Client: The target is a bacterial LexA repressor DNA-binding domain-containing protein: MAAPPRFTEKQGQCLAFIWAYSQINERAPAERDLQRYSGVTPPSVHQMVLTLERVGLIRRKPGVARSIELLVNHNCLPTLQPNQPVKSSVQRY

The starting antibody Fv, with each chain numbered sequentially, is: VH: QVQLVQSGAEVKKPGASVKVSCKASGYTPTSLLMHWVRQAPGQGLEWMGYINLYVGNTKYNEKFRGKATMTSDTSASTAYMELSSLRSDDTAVYYCARLKGDEPGLAYWGQGTTVTVSS VL: DIVMTQSPSTLSASVGDRVTITCKASQDIYTDLAWYQQKPGKAPKLLISDATKLQSGVPSRFSGSGSGTEFTLTISSLQPDDFATYFCQQLASTPATFGQGTKLEIK

The two are predicted to dock like this:
């Protein structure tokens, strides 16, 4: 069997959200749901979706809302985190 | 380093079929897709579709739906493309290609497989 | 389907010239565009990914620019090795269409 696919941290968080949303709502997220989760602009969300499709981590039907399907095993996905910066300024002197 | 090695040239008669292979080797890339591109003699490049080597799902350019059938052997990291009901205008070089990372661009190309259909 | 239109179809130039090849998309493809060089009998070679990102091993005289619907490949000072056919490709949506190509010939 081939090794599990690799993805970036940002890609992994997006995939984890798609999985979690789909489990809770019994349907795939729309790009608006990804926008609300991530806090980024609609063009940035769309670009991430296109990137995930381009590398083969998802498939979707163009022009069809909520058609995103994960193509990787959910056991490979990271723990979903809120889209907020990790506070690195806690460092003490 | 990723290498894509394709099967050798084929000469076929109209009505026959041909199956081209593309074996991927080297470090595992982040992209799971194998793309197929054709180039008729003296012509430009045409995107034919892709197959996901991990899952086996496909996406076809509608121009080639029914003509081309893409399959894969995930355990061998090999993609196949079968062309059916060959006609003289199926004469072309057929390439497999892959992304390097997640950027838009096919960085790795097979050497090409020439399929000649002569009446 | 997204139509990719390259211009010019054929370009005659001399060593040392600066050349510009353009590619227009029929709809917004953001920066999801690649440029390829192809010599006779050889597979295409990726020059530029993501509209502007020069690939490792590609000479710095090659550059890409543009976003949205209009894109440019520039060769700042032609070398003998640069006479080839050039293609753009969009990878924003399937089918991942190519431009028709630009043949760059020695004048």
């Amino acid at each position: 069997m081939a090794a599990p696919p690799r993805f970036t941290e940002k890609q992994g968080q997006c995939l984890a959200f798609i999985w979690a949303y789909s489990q809770i709502n019994e349907r795939a997220p729309a790009e608006r749901d990804l926008q609300r989760y991530s806090g980024v602009t609609p063009p940035s969300v769309h670009q991430m979706v296109l990137t995930l499709e381009r590398v083969g981590l998802i498939r979707r039907k163009p022009g069809v809302a909520r058609s995103i399907e994960l193509l990787v095993n959910h056991n490979c996905l990271p723990t979903l985190q809120p889209n907020q910066p990790v506070k690195s300024s806690v460092q003490r002197y | 380093q990723v290498q894509l090695v394709q099967s050798g040239a084929e000469v076929k008669k109209p009505g026959a079929s041909v199956k081209v292979s593309c074996k991927a080797s080297g470090y595992t890339p982040t992209s799971l897709l194998m793309h197929w591109v054709r180039q008729a003699p003296g012509q430009g490049l045409e995107w034919m579709g892709y197959i996901n080597l991990y899952v086996g799902n496909t996406k076809y350019n509608e121009k080639f739906r029914g003509k081309a059938t893409m399959t894969s052997d995930t355990s061998a990291s090999t993609a196949y493309m079968e062309l059916s009901s060959l006609r003289s205008d199926d004469t072309a070089v057929y390439y497999c290609a892959r992304l390097k990372g997640d950027e838009p661009g096919l960085a790795y190309w097979g050497q090409g497989t020439t399929v000649t259909v002569s009446s | 389907d997204i139509v990719m239109t390259q211009s010019p179809s054929t370009l005659s130039a001399s060593v040392g010239d600066r050349v510009t090849i353009t590619c227009k998309a029929s709809q917004d493809i953001y920066t999801d565009l690649a440029w390829y060089q192809q010599k006779p009998g050889k597979a295409p070679k990726l020059l530029i990914s993501d509209a502007t990102k020069l690939q490792s091993g590609v000479p710095s005289r090659f550059s890409g620019s543009g976003s949205g619907t209009e894109f440019t490949l520039t060769i700042s000072s032609l070398q003998p090795d640069d006479f080839a056919t050039y293609f753009c490709q969009q990878l924003a949506s399937t089918p991942a269409t190519f431009g028709q190509g630009t043949k760059l010939e020695i004048k």

Consultant: Every effect comes from comparing predicted interfaces, so structures and outcomes alike are computed rather than measured.

Client: Heavy L33 rests against target G56, and heavy P104 against target R54. True or false: heavy L33R/P104I strengthens binding.

Consultant: False; predicted binding gets far weaker. No reliable pose emerges, so the contacts cannot tell us which mutation is responsible.

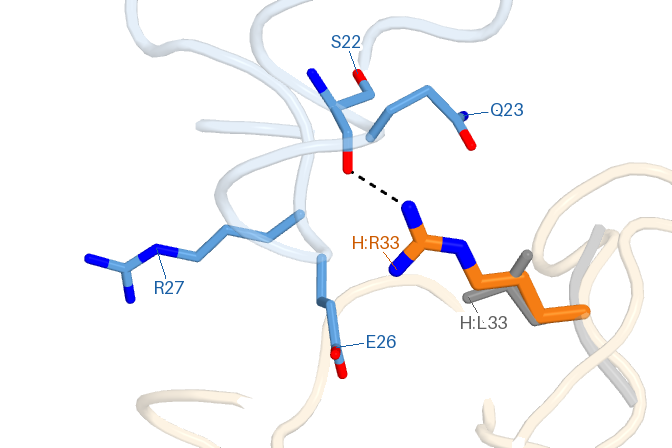
Heavy L33R near target S22, Q23, E26 and R27, with the old binder overlaid on the new pose (old side chain gray, new orange, target residues blue). Each close-up shows one of several predicted models, with close polar atoms joined by dashes; the text follows the consensus of the predictions, so the two can differ.

Client: Heavy N57 only grazes target R59 and L71. Is N57D favourable or unfavourable?

Consultant: Favourable, in the prediction. Heavy D57 lies against target R59 and forms a salt bridge, so closer engagement of that arginine probably explains the gain. This becomes the best design so far.

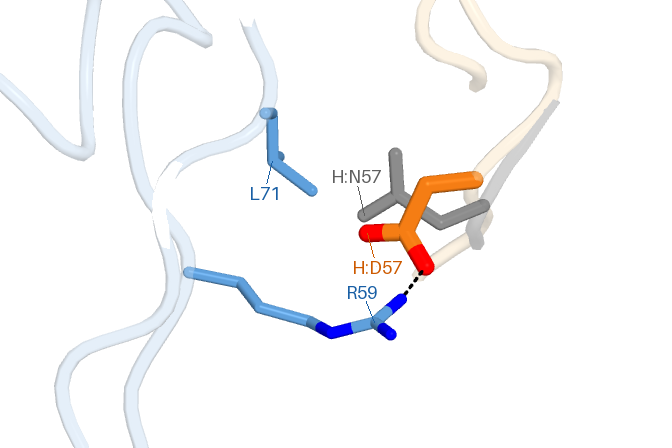
Heavy N57D with target R59 and L71.

Client: Heavy P29 brushes target R6. Heavy D102 hydrogen-bonds to target Q11, touches T51 and makes a backbone hydrogen bond to R54. Does the heavy P29S/D102P variant hold on as well as before?

Consultant: No, it is predicted to hold on far less well, and its placement is uncertain. Proline removes the carboxylate and constrains the backbone, a plausible cost, although the pair doesn't isolate it.

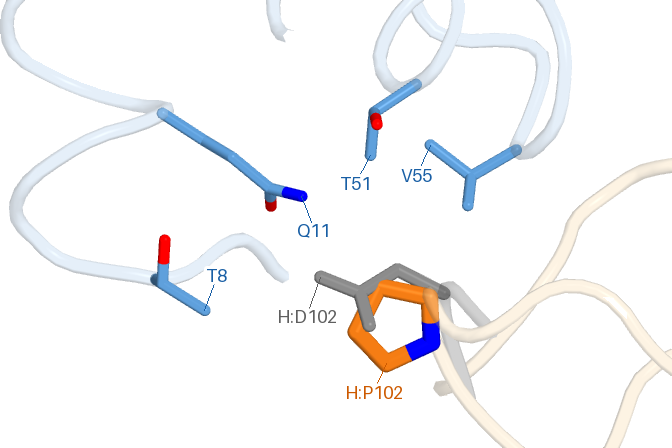
Heavy D102P with target T8, Q11, T51 and V55.

Client: Heavy L33 contacts target V55 and G56, and heavy N52 hydrogen-bonds to that glycine's backbone. If we make heavy L33E/N52Y, do we lose affinity?

Consultant: Yes, predicted affinity falls sharply, with no convincing pose. Either a charge or a bulky ring might fit poorly so close to the target's backbone.

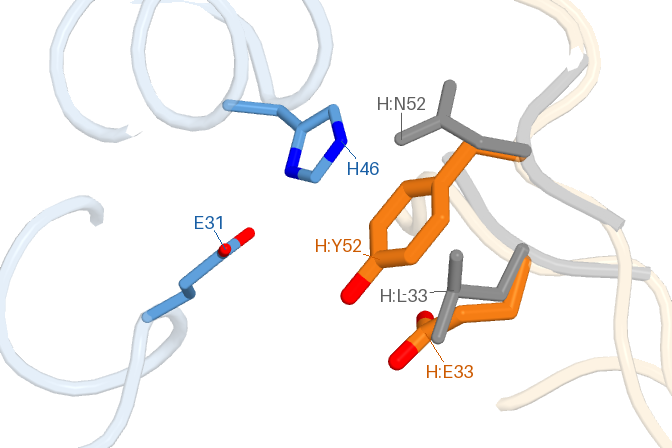
Heavy L33E/N52Y near target E31 and H46, with the old binder overlaid on the new pose.

Client: True or false: heavy N52D alone, at that same contact with target G56, strengthens binding.

Consultant: False; modelled binding is much weaker, and the pose is unreliable. Aspartate is about the size of asparagine but cannot donate a hydrogen bond, which suggests the target's backbone needs a donor here.

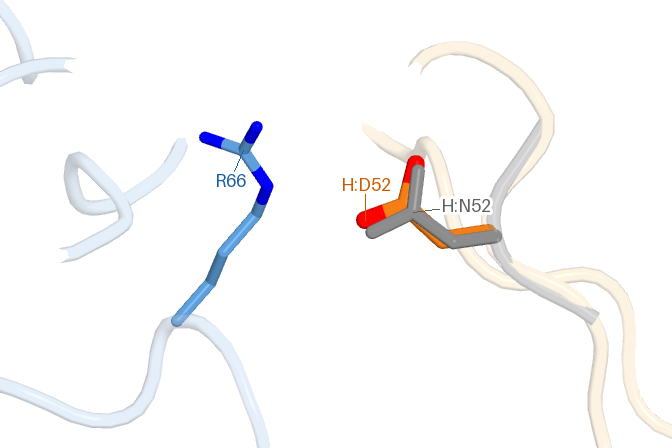
Heavy N52D near target R66, with the old binder overlaid on the new pose.

Client: Heavy D102 engages target Q11, T51 and R54, while light L91 now just skims R54. Is heavy D102Y/light L91E favourable or unfavourable?

Consultant: Strongly unfavourable, by the prediction, with no trustworthy pose. Losing the small polar side chain at heavy 102 is one suspect, but the light chain's glutamate may contribute.

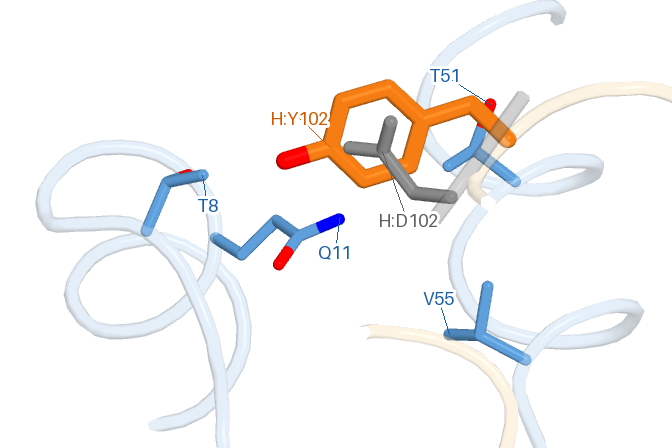
Heavy D102Y with target T8, Q11, T51 and V55.

Client: Heavy P29 hardly reaches target R6. Does the P29Y variant still hold on as well?

Consultant: Yes, about as well, as modelled. The tyrosine lies against target R6 and hydrogen-bonds to it, and heavy S31 gains bonds to the backbone of target R54 and V55. The contacts don't explain the lack of improvement, and the mutation is not kept.

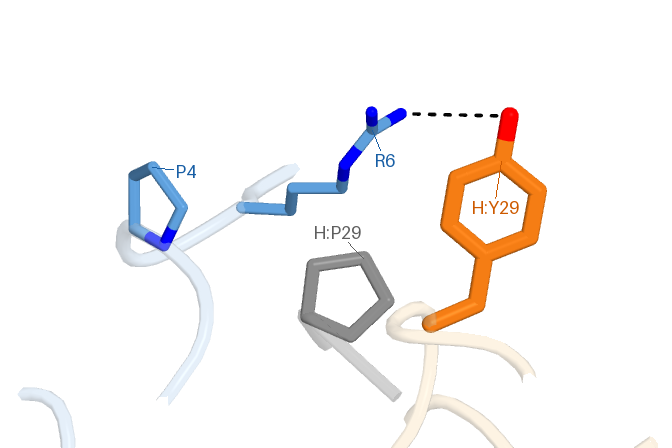
Heavy P29Y with target P4 and R6.

Client: Heavy L33 sits against target V55 and G56. If we make L33N, do we lose affinity?

Consultant: No, we are predicted to gain it. Heavy N33 hydrogen-bonds to the backbone of target R54. Backbone groups near a helix end often lack partners, so a compact polar side chain probably suits this spot better than leucine. It joins heavy N57D in the best design so far.

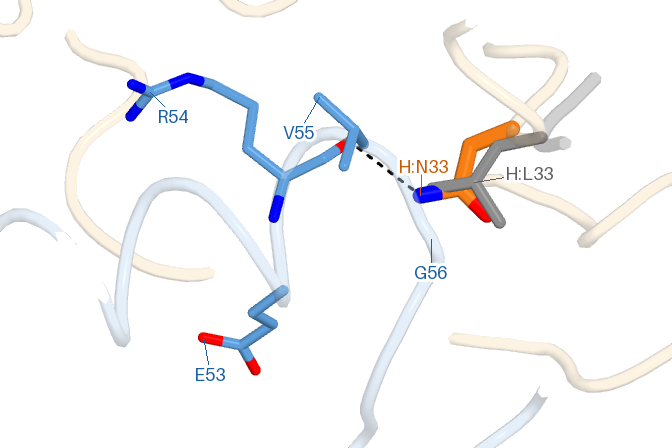
Heavy L33N with target E53, R54, V55 and G56.

Client: Heavy L99 leans on target R54. True or false: L99Y strengthens binding.

Consultant: False; computed binding is far weaker, and no dependable pose remains. Both chains crowd around target R54, so there may be no room for a tyrosine ring.

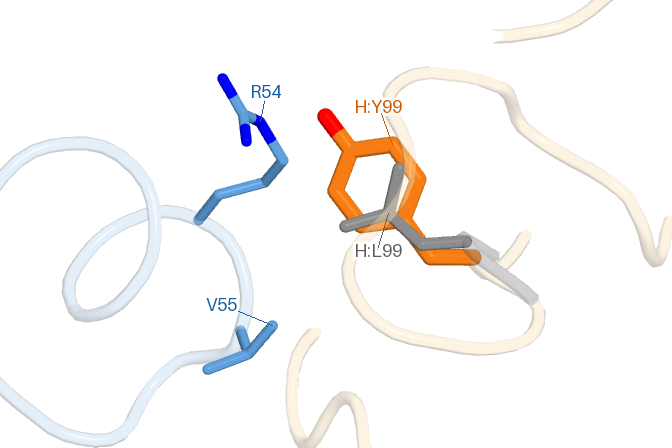
Heavy L99Y with target R54 and V55.

Client: Heavy L32 touches target P5 and G56 and bonds backbone to backbone with target V55. Is L32N favourable or unfavourable?

Consultant: Unfavourable, in the model. Asparagine keeps the P5 contact and the backbone bond, and adds a bond to the target V55 backbone. However, the G56 contact goes, as does heavy T28's backbone bond to target R6. Leucine's nonpolar packing seems worth more than the extra bond.

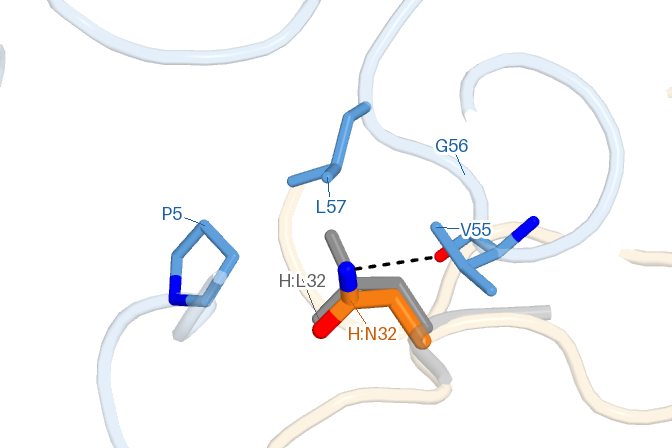
Heavy L32N with target P5, V55, G56 and L57.

Client: Light L91 hydrogen-bonds through its backbone to target R54. Does the L91W variant hold on as well as before?

Consultant: No, it is expected to hold on less well. Tryptophan touches target R54 but loses that bond. Light Y30 also leaves target Q47 and L50, and heavy T28 loses its bond to target R6. The large ring probably nudges the interface out of position.

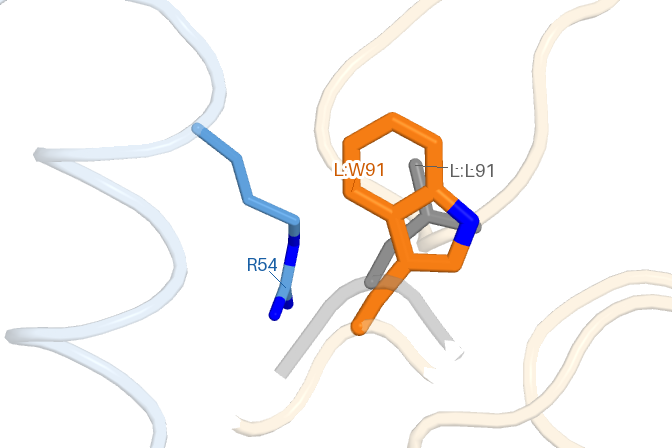
Light L91W with target R54.

Client: Heavy S31 makes only glancing contact with target V55. If we make S31L, do we lose affinity?

Consultant: Yes, predicted affinity drops steeply. Leucine finds no stable contact, and two backbone hydrogen bonds disappear: heavy T28 to target R6, and heavy L32 to target V55. The added bulk likely displaces CDR-H1.

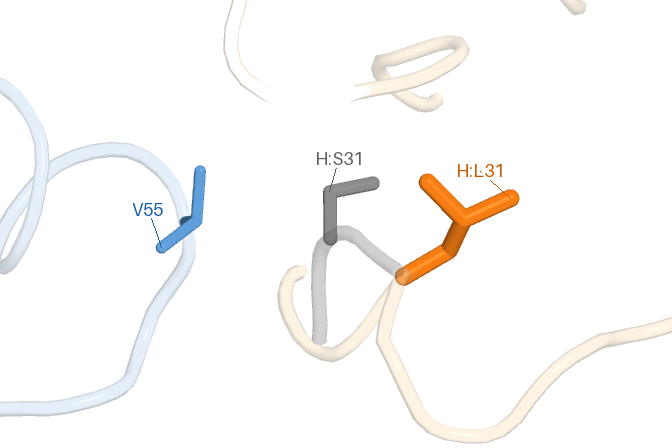
Heavy S31L with target V55.

Client: Heavy D57 has a salt bridge to target R59 and touches L71, while light D32 has a salt bridge to target R54. True or false: heavy D57Y/light D32N strengthens binding.

Consultant: True, predicted binding improves, although both salt bridges go. Heavy Y57 lies against target R59, light N32 hydrogen-bonds to target Q47 and R54, and light Y30 trades target L50 for P43. Ring packing and an amide with two partners may outweigh the lost charges, but neither mutation can be credited alone. Both enter the best design so far.

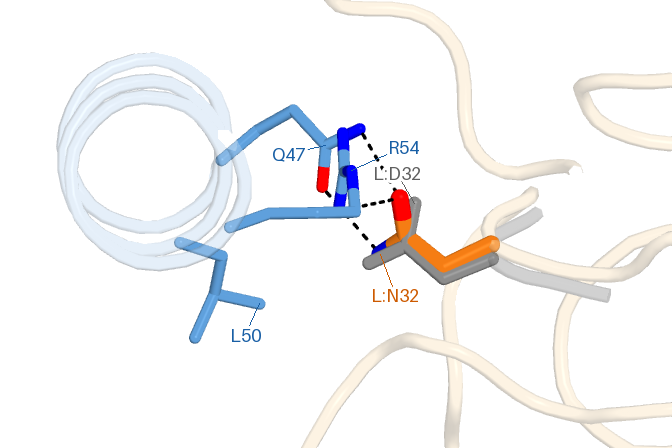
Light D32N with target Q47, L50 and R54.

Client: Heavy S31 grazes target V55, and heavy Y57 rests on target R59. Is heavy S31Y/Y57F favourable or unfavourable?

Consultant: Very unfavourable, as computed. Both positions keep their contacts, but heavy T28 loses target R6, heavy Y54 loses target V72, and light Y30 loses target P43. Given heavy S31L, bulk at 31 is the likelier cause, though the missing hydroxyl at 57 could matter.

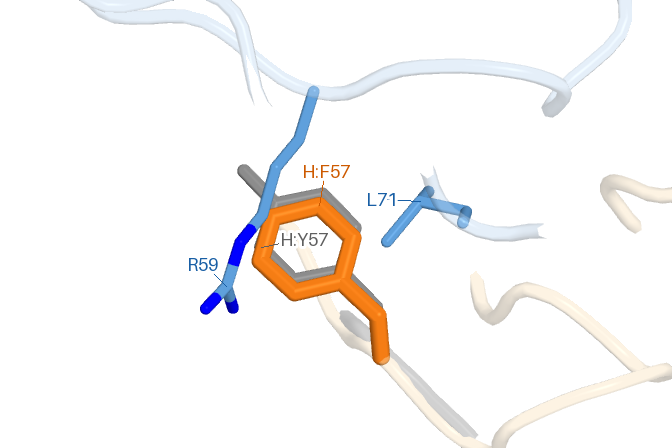
Heavy Y57F with target R59 and L71.

Client: Heavy D102 still contacts target Q11, T51 and R54. Does the D102F variant hold on as well?

Consultant: No, its predicted hold is far weaker. Phenylalanine keeps the backbone bond to target R54 and touches target F7, T8, Q11 and V55, but loses the Q11 hydrogen bond and the T51 contact. Broader packing apparently cannot replace aspartate's polar fit.

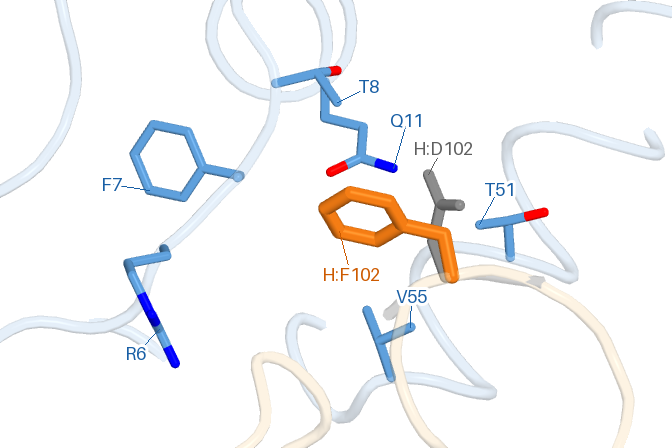
Heavy D102F with target R6, F7, T8, Q11, T51 and V55.

Client: Light A92 just reaches target L50. If we make A92V, do we lose affinity?

Consultant: No, predicted affinity is about the same. Light V92 and Y30 both settle against target L50, but light Y30 leaves target P43 and light L91 stops packing against target R54. The changes seem to cancel, and alanine stays.

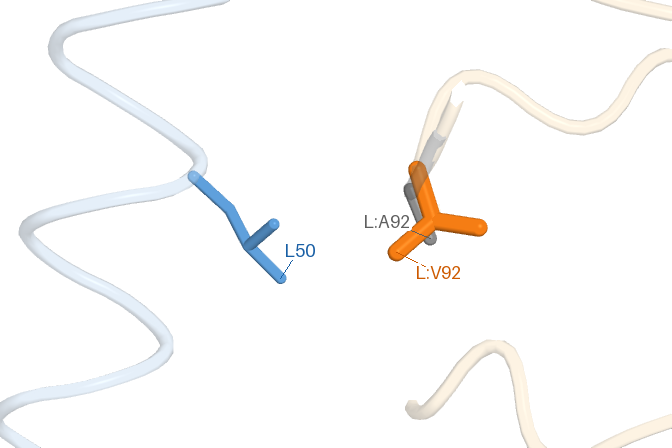
Light A92V with target L50.

Client: Heavy N33 bonds to the backbone of target R54. True or false: N33H strengthens binding.

Consultant: False; modelled binding is essentially unchanged. Histidine makes the same hydrogen bond and also touches target G56, suggesting that the shared bond is what counts. Asparagine is retained.

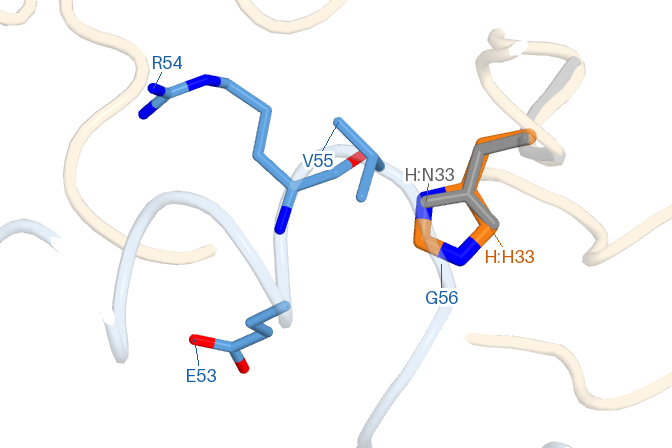
Heavy N33H with target E53, R54, V55 and G56.

Client: Heavy P104 lies against target R54, and light Y30 against target P43 and H46. Is heavy P104G/light Y30N favourable or unfavourable?

Consultant: Unfavourable, in the prediction. Glycine only skims target R54, and asparagine scarcely reaches target Q47. Target R54 gains a salt bridge from light D50 and a bond to its backbone from heavy S31, but heavy Y27, T28 and T30 lose contacts with target R6. Both rings may help seat the antibody, though their effects cannot be separated.

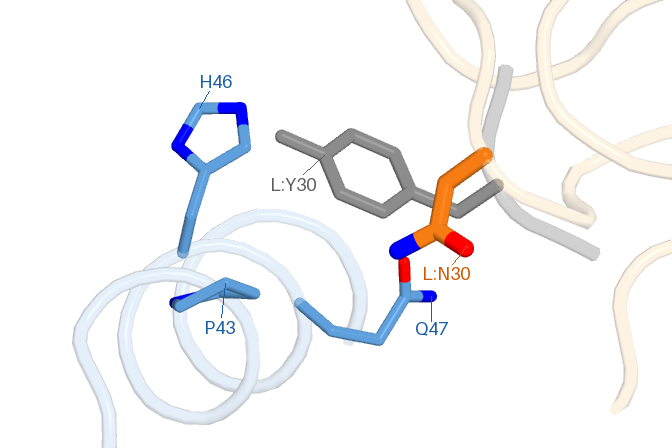
Light Y30N with target P43, H46 and Q47.

Client: Which design is best overall?

Consultant: The one carrying heavy L33N/N57Y and light D32N. It is predicted to bind far better than the start, with moderate confidence in its interface: VH: QVQLVQSGAEVKKPGASVKVSCKASGYTPTSLNMHWVRQAPGQGLEWMGYINLYVGYTKYNEKFRGKATMTSDTSASTAYMELSSLRSDDTAVYYCARLKGDEPGLAYWGQGTTVTVSS VL: DIVMTQSPSTLSASVGDRVTITCKASQDIYTNLAWYQQKPGKAPKLLISDATKLQSGVPSRFSGSGSGTEFTLTISSLQPDDFATYFCQQLASTPATFGQGTKLEIK

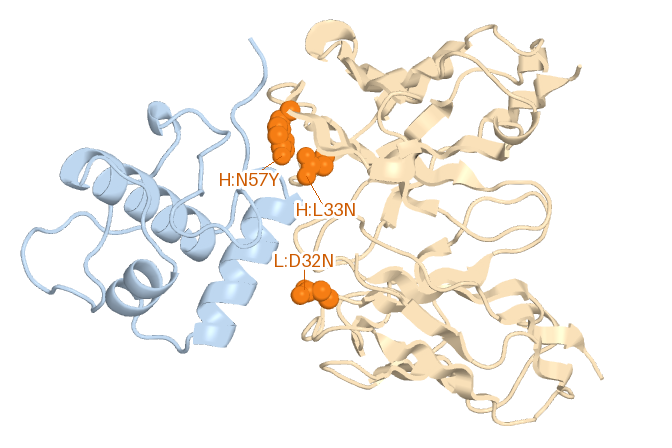
The final complex, with the target pale blue, the binder pale orange and side chains that differ from the start as orange spheres.

Client: What does this target want from a binder?

Consultant: The predictions favour surrounding target R54, with packing from heavy L99 and P104 and hydrogen bonds from light N32 and the backbones of light L91 and heavy D102. They favour polar partners for the target's backbone at R54 and G56: asparagine or histidine at heavy 33, and asparagine at heavy 52. Aspartate is preferred at heavy 102, facing target Q11.

Around that centre, they favour nonpolar leucine at heavy 32 against target P5, with CDR-H1 staying on target R6. The preferred design also sets tyrosines at heavy 57 against target R59 and at light 30 against target P43 and H46, though that evidence comes from paired mutations.

They argue against extra bulk at heavy 31, heavy 99 and light 91, aspartate at heavy 52, and aromatic rings at heavy 102. Added contacts alone do not ensure better predicted binding.